Substitutions in a nanobody designed against an Immunity protein 35 domain

The target was an Immunity protein 35 domain-containing protein from Actinomycetes.

Target sequence: MGAKVMDIEQLMDKLGRSGVTVILKVDDERMAEGGEPWTLVMSGPGLGEQGFIRAESSSLNDCLEQGFVRLRARPGDWEWLTEIL

Starting nanobody, numbered sequentially along the chain: EVQLLESGGGEVQPGGSLRLSCAASGFLISWQTLSWYRQAPGKQREWVSTIFDGDPTFYAESVKGRFTISRDNAKNTLYLQMSSLRAEDTAVYYCAKLPSGGVDESGEESVEYWGQGTLVTVKP

The two are predicted to dock like this:
């Protein structure tokens, strides 16, 4: 039967309310040039320090998983991320 | 092979402007993630700015509003426009390419290829 269905709107809203700017992109031209189609970038004061987390992958779910591992290692309350994987 | 060649460094008075260039060869910059880093004497190399595929840009807090990262795909060249320069901006500036695929952060350990650097000196 159906596994968890990720609600991207809820996810992005909750990240945004936590001070994280989120860019999520899929790009078919990038695939044609040999790159990964999905890109996730997270930045902003919610990361606890300046900079970004970037993930690029062949699938949205893998992008999010890789990015969230890095976000959970940052200061802040990020345990809720494990509930949506 | 892959090369990144910075230019445009030099001496400038406080409040002045410089534009750094990074000519890329061995790959097309059009869909790449590219960054500038800098290293002041005796300090660790620090992240300055990144431009992502699709051209979102992010900046270290210390340079926001003063520096602008951009690229010209036709010339295969990355730029850093620096304005309102201060003594603390004195550093060797490095162009950097982040890898395609995987996960990384803004730390220098994520960089796939480095340029050799160009020195910017802001006079006291």
């Amino acid at each position: 039967m159906g596994a968890k269905v990720m609600d991207i709107e809820q996810l992005m809203d909750k990240l945004g309310r936590s001070g994280v700017t989120v860019i999520l992109k899929v790009d078919d031209e990038r695939m044609a040039e040999g790159g990964e189609p999905w890109t996730l970038v997270m930045s902003g004061p919610g990361l606890g320090e300046q900079g970004f987390i970037r993930a690029e992958s062949s699938s949205l779910n893998d992008c999010l998983e890789q990015g969230f591992v890095r976000l959970r290692a940052r200061p802040g309350d990020w345990e809720w991320l494990t509930e949506i994987l | 092979e892959v090369q990144l060649l910075e230019s445009g460094g030099g001496e400038v008075q406080p409040g002045g402007s410089l534009r750094l260039s990074c000519a890329a060869s061995g790959f097309l910059i059009s869909w790449q993630t590219l960054s500038w880093y800098r290293q002041a004497p005796g300090k660790q190399r620090e992240w300055v700015s990144t431009i992502f595929d699709g051209d979102p840009t992010f900046y270290a807090e210390s340079v926001k509003g003063r520096f602008t990262i951009s690229r010209d795909n036709a010339k295969n060249t990355l730029y850093l426009q620096m304005s309102s320069l201060r003594a603390e901006d004195t550093a060797v500036y490095y162009c950097a390419k982040l890898p395609s695929g995987g996960v990384d952060e803004s730390g220098e350990e994520s960089v796939e290829y480095w340029g050799q650097g160009t020195l910017v000196t802001v006079k006291p």

Every structure and outcome here was computed, and no binding was measured.

The first mutant, F52→Y in the binder's CDR2, ranked far lower than the starting design. The phenylalanine had rested against target V41, F52 and R54. With tyrosine, the complex could not be modelled reliably, so there were no new contacts to inspect. The added hydroxyl may have lacked room or a hydrogen-bonding partner in this partly hydrophobic spot.

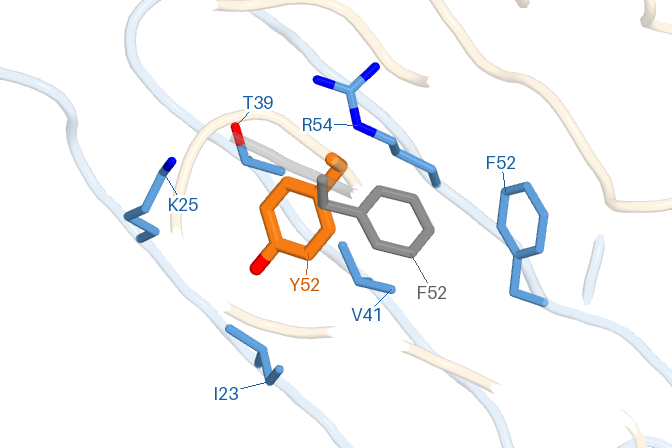
Binder F52→Y, with the old side chain in gray, the new one in orange, and target I23, K25, T39, V41, F52 and R54 in blue. Throughout, dashed lines are the polar contacts of just the one model drawn; the text goes by what most predictions agree on, which may be fewer bonds.

L98→D, in CDR3, also ranked far below the start. The leucine had leaned on target F52 and R54, and the mutant gave no dependable binding geometry. An aspartate might in principle have paired with that arginine, but putting a short, charged side chain beside an aromatic ring probably cost more than such a pairing could repay.

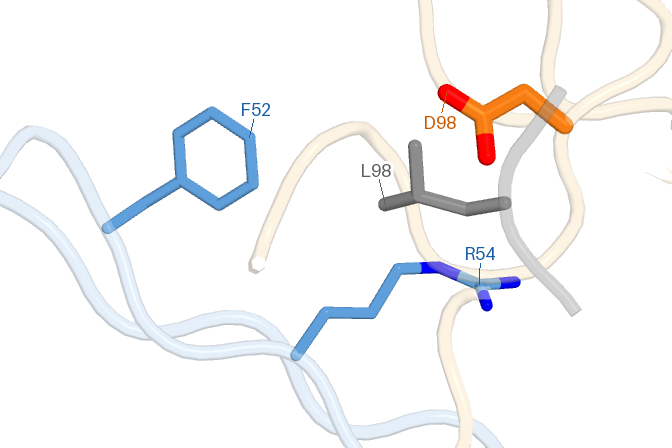
Binder L98→D beside target F52 and R54.

Further along CDR3, S106→P ranked lower than the start. The serine had touched target G51 and F52 and hydrogen bonded to the F52 backbone through both its side chain and its main chain. Proline has neither a hydroxyl nor an amide hydrogen, which could explain the drop, although the mutant's placement was too uncertain to show it.

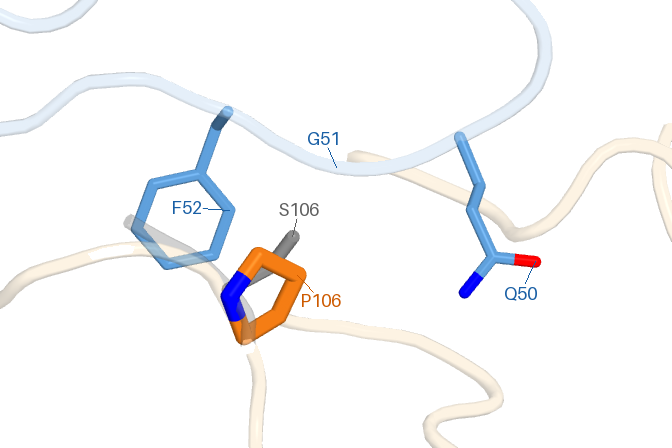
Binder S106→P near target Q50, G51 and F52.

P56→W, in CDR2, left the ranking about level and was not kept. Tryptophan lay against target I23 just as proline had, while binder E61 lost its packing against target Q50. The position apparently had room for a large ring, but the extra surface found no additional partner.

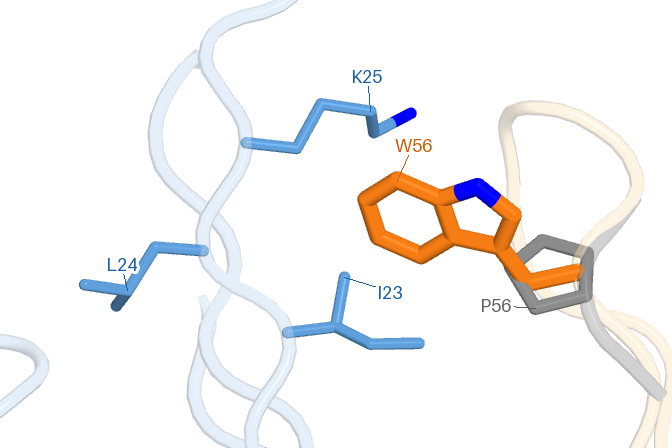
Binder P56→W with target I23, L24 and K25.

The CDR1 substitution W31→H ranked higher and became the running best. Tryptophan had lain across target R30 and E33, with a backbone hydrogen bond to R30. Histidine kept that bond and exchanged the packing for hydrogen bonds to target D27 and E29, while binder E61 again lost its packing against target Q50. A smaller, polar ring seemed better suited to this cluster of charged residues.

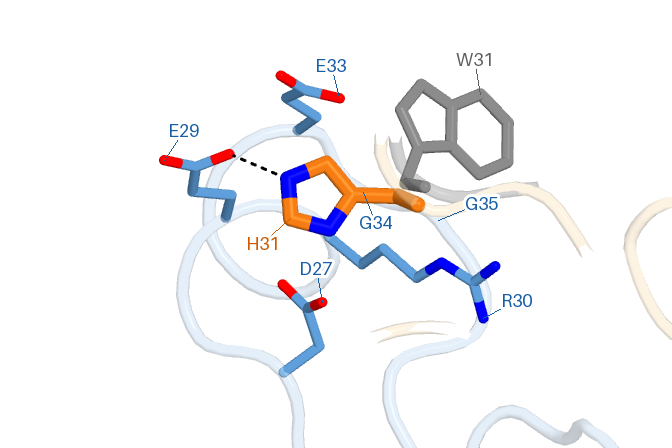
Binder W31→H among target D27, E29, R30 and E33.

On that H31 background, D53→E in CDR2 ranked far lower. The aspartate had formed salt bridges with target K25 and R30, despite the nearby negative charge of target D27. Glutamate still touched K25 but lost both bridges, instead hydrogen bonding to target T39 and pairing with target R54, close to the like charge of target E56. One extra methylene apparently carried the carboxylate away from its best partners, and a few contacts gained elsewhere did not compensate.

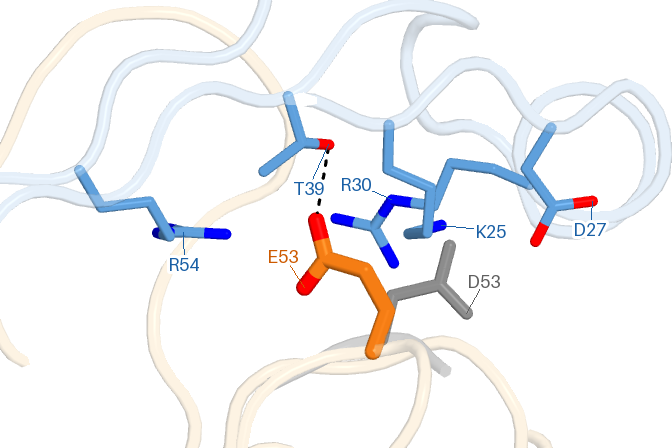
Binder D53→E with target K25, D27, R30, T39 and R54.

P56→Q ranked lower than the running best. Glutamine still met target I23, and binder W47 picked up a contact with target Q50, so the contacts did not explain the decline. Since tryptophan had been tolerated here, the isoleucine may simply have preferred a nonpolar neighbor to an amide.

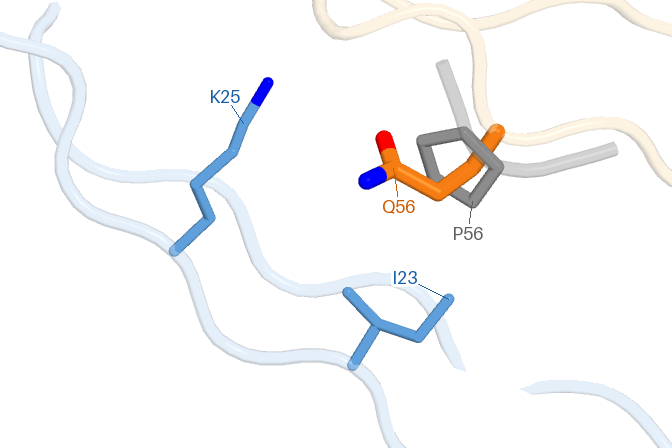
Binder P56→Q next to target I23 and K25.

With F52→W, the binder ranked far lower. Where phenylalanine had fitted against target V41, F52 and R54, tryptophan yielded no trustworthy arrangement of the two proteins. Taken with the tyrosine mutant, this suggested a site with little tolerance for any enlargement of the phenyl ring.

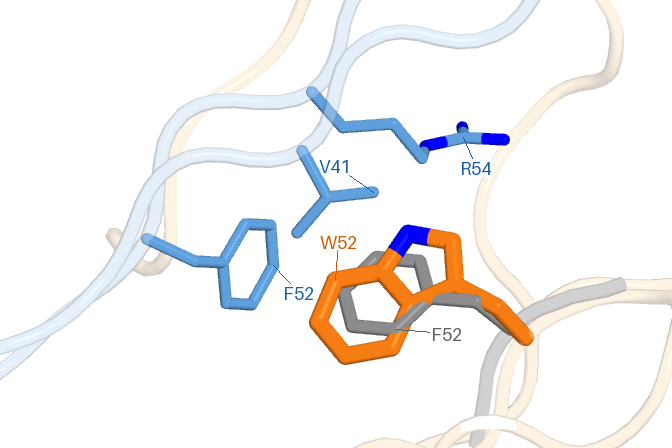
Binder F52→W with target V41, F52 and R54.

T50→W, at the start of CDR2, ranked far below the running best. Threonine had touched only target F52, whereas tryptophan reached both F52 and R54 of the target. Binder F52 lost its contacts with those same two residues and gained one with target T39, and binder E61 lost its backbone hydrogen bond to target Q50. The indole seemed to have made its contacts by displacing a well-seated neighbor.

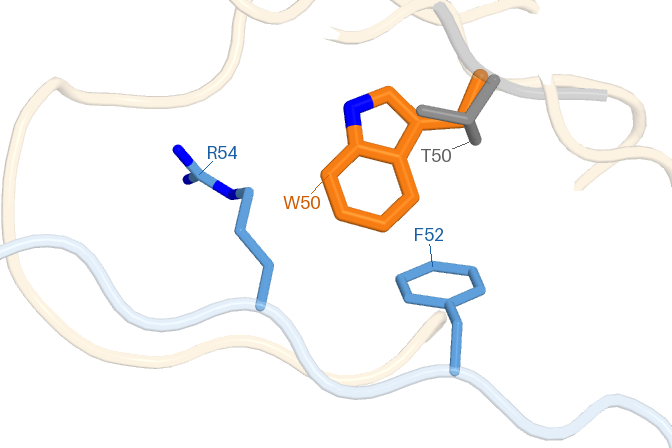
Binder T50→W alongside target F52 and R54.

At the other end of CDR2, F58→V ranked higher and was carried forward with H31. The phenylalanine had spread over target T21, I23, V41 and S43. Valine gave these up and touched target F52 instead, while binder D53 gained a backbone hydrogen bond to target K25. The smaller hydrophobic side chain may have let CDR2 settle more comfortably on the target's strands, even though it covered less of them.

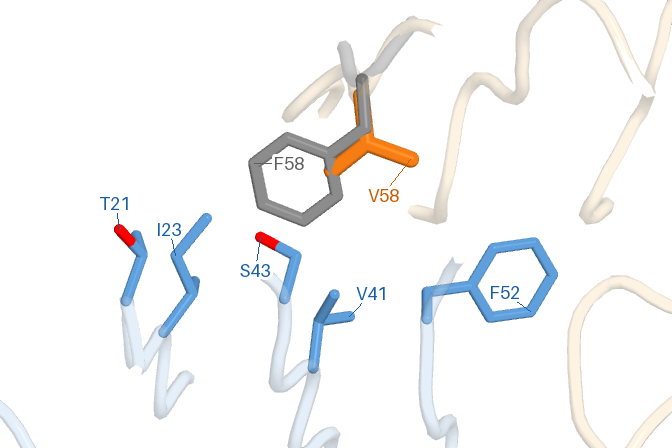
Binder F58→V with target T21, I23, V41, S43 and F52.

The CDR1 mutant T33→E ranked far lower than this new running best. Threonine had both touched and hydrogen bonded to target R54. Glutamate formed salt bridges with target R30 and R54, but also came close to target E56. Meanwhile binder H31 lost its bond to target D27 and its packing against E29, and binder V103 lost a backbone bond to target R70. Charge repulsion and these wider disturbances probably outweighed the new bridges.

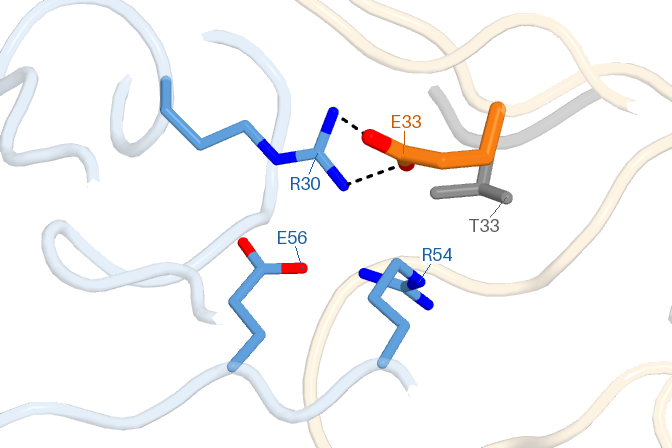
Binder T33→E near target R30, R54 and E56.

F52→L ranked far lower as well. Leucine kept the contact with target V41 but traded target F52 and R54 for I23 and K25. Binder T50 and V58 also came away from target F52, and binder D53 lost its packing against target R30. With a smaller replacement faring poorly alongside the two larger ones, the phenyl ring's particular shape appeared to hold this cluster together.

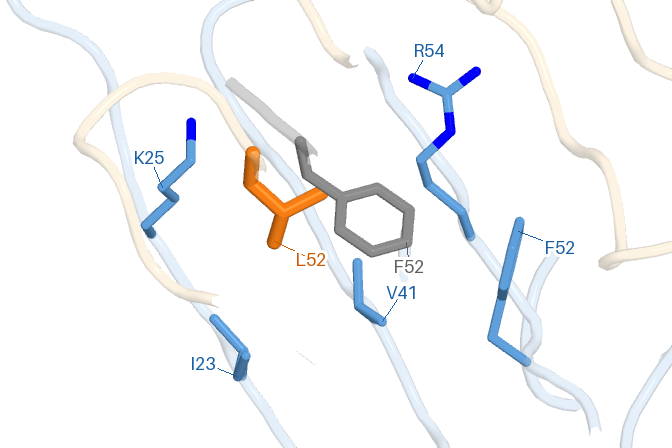
Binder F52→L among target I23, K25, V41, F52 and R54.

S106→Q ranked about the same as the running best, so serine stayed. In that design the serine simply lay against target G51 and F52. Glutamine kept those contacts and added hydrogen bonds to target R74 and to the backbone of target Q50 and F52. These may only have repaid the cost of ordering and desolvating a longer side chain. Unlike proline, glutamine preserved a backbone amide hydrogen, which might explain why it was tolerated.

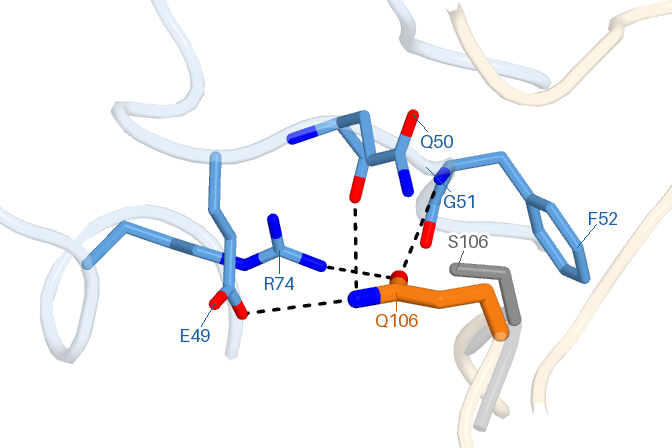
Binder S106→Q with target Q50, G51, F52 and R74.

D104→V, in CDR3, ranked higher and joined H31 and V58 in the running best. Aspartate had made a salt bridge and a main-chain hydrogen bond with target R54. Valine retained the main-chain bond and packed against the arginine instead. Binder G101 and G102 gained backbone bonds to that same arginine, and binder S106 regained a bond to the backbone of target F52, although binder H31 lost its bonds to target D27 and R30 and its packing against E29. Valine favors an extended backbone, so it may have helped CDR3 line up along the target strand.

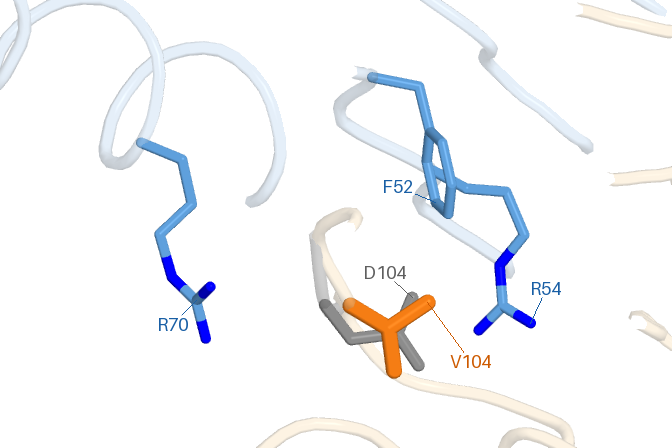
Binder D104→V beside target F52, R54 and R70.

In the same loop, G102→W ranked far lower. The glycine backbone had bonded to target R54 and E56, and tryptophan kept only the E56 bond. Binder T33 also lost its hold on target R54, and binder H31 its bond to target E29, while binder D55 formed salt bridges with target K25 and R54. Changes so far from the substitution suggested that accommodating the ring had shifted the other loops.

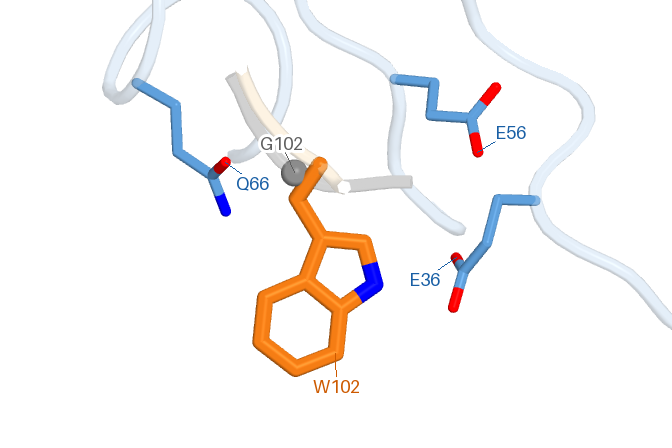
Binder G102→W with target E36, E56 and Q66.

Back in CDR2, D53→Y ranked below the running best. Tyrosine lay against target D27 and R30 and made a backbone hydrogen bond to target K25, but the aspartate's salt bridges to K25 and R30 were gone. Binder T33 also lost its packing against target R54. Relieving the repulsion from D27 was apparently not worth those bridges, the same ones that glutamate had forfeited.

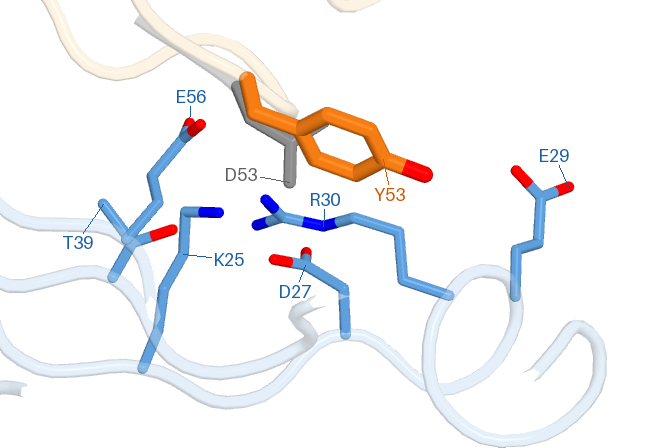
Binder D53→Y near target K25, D27, E29 and R30.

The neighboring substitution G54→R ranked lower. Glycine had only grazed target K25, whereas the new arginine made a backbone bond to it and salt bridges with target D27, D28 and E29. Binder D55 gained bridges too, but binder H31 lost its bond to target E29 and binder T33 came away from target R54. The charge matched the acidic patch well, yet reaching it seemed to cost CDR1 more valuable contacts.

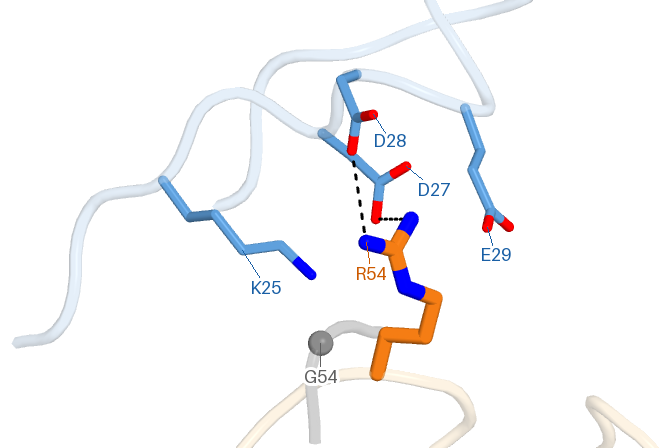
Binder G54→R with target K25, D27, D28 and E29.

G102→Y ranked far below the running best. Tyrosine reached target E36 and kept the main-chain bond to target E56, but lost glycine's bond to target R54, as tryptophan had. Binder H31 no longer bonded to target E29, and binder D53 lost its bridge to target K25. Both aromatic mutants pointed to a need for glycine's small size or backbone freedom, though neither could distinguish the two.

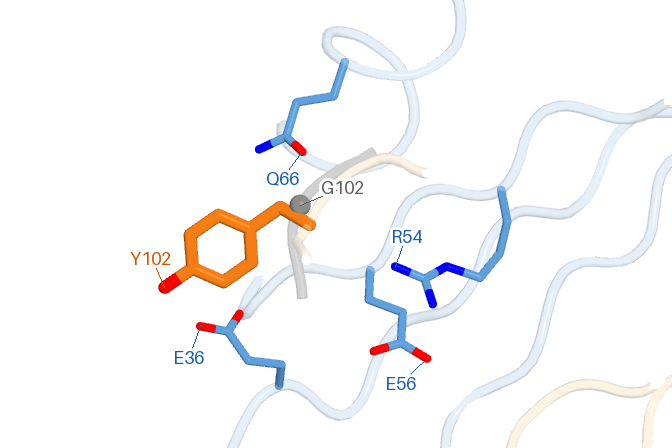
Binder G102→Y among target E36, R54, E56 and Q66.

One residue earlier in CDR3, G101→H ranked lower. The glycine backbone had hydrogen bonded to target R54 and E56. Histidine kept the R54 bond and touched target G34 and G35, but gave up the bond to E56. Once more binder H31 lost target E29, binder D53 lost its bridge to target K25, and binder T33 lost its packing against target R54. Added bulk in this stretch probably unsettled the neighboring loops.

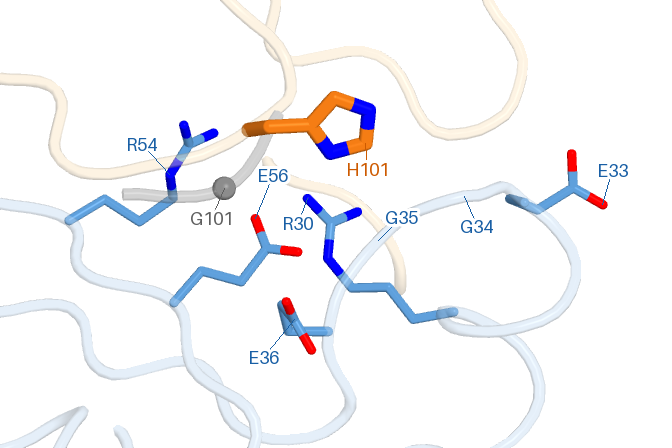
Binder G101→H with target G34, G35, R54 and E56.

The best design overall was W31→H/F58→V/D104→V. It ranked far higher than the start, and its interface was predicted with confidence.

Final sequence: EVQLLESGGGEVQPGGSLRLSCAASGFLISHQTLSWYRQAPGKQREWVSTIFDGDPTVYAESVKGRFTISRDNAKNTLYLQMSSLRAEDTAVYYCAKLPSGGVVESGEESVEYWGQGTLVTVKP

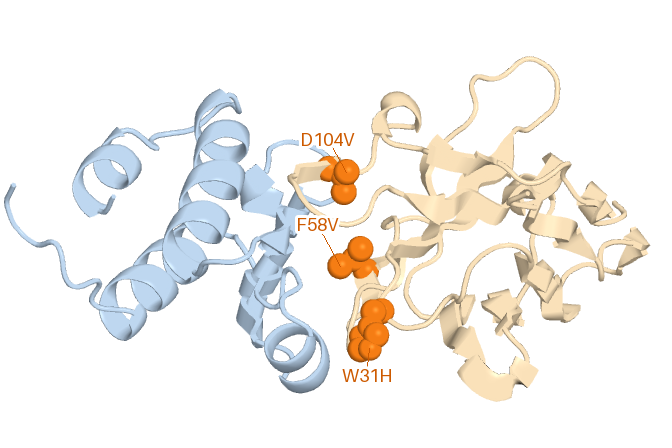
The whole final complex, with the target in pale blue, the binder in pale orange and the side chains of W31→H/F58→V/D104→V as orange spheres.

Taken together, the predictions favored a binder built around target F52 and R54. Binder W47, T50, F52, V58, L98 and S106 surrounded the target phenylalanine. Among the residues tried, binder position 52 accepted only phenylalanine, position 98 preferred leucine to an acid, and positions 50 and 58 did better with compact, branched side chains than with aromatic ones. Position 56, against target I23, took proline or tryptophan more readily than glutamine.

In CDR3, the models favored backbone pairing along the target from F52 to E56, with glycines at binder positions 101 and 102, valine at 104, and serine or glutamine rather than proline at 106. Binder V103 lay against target A55 and R70, and binder E105 bridged target R70 and R74, though neither was varied. On the charged surface facing CDR1 and CDR2, the preference was for modest polar side chains: histidine at 31 beside target E29, threonine at 33 on target R54, and aspartate at 53 between target K25 and R30.

The predictions argued against bulk at binder positions 50, 101 and 102, a longer acid or an aromatic ring at 53, and new charges at 33, 54 and 98. Additional salt bridges repeatedly failed to improve predicted binding when they came at the expense of contacts already in place.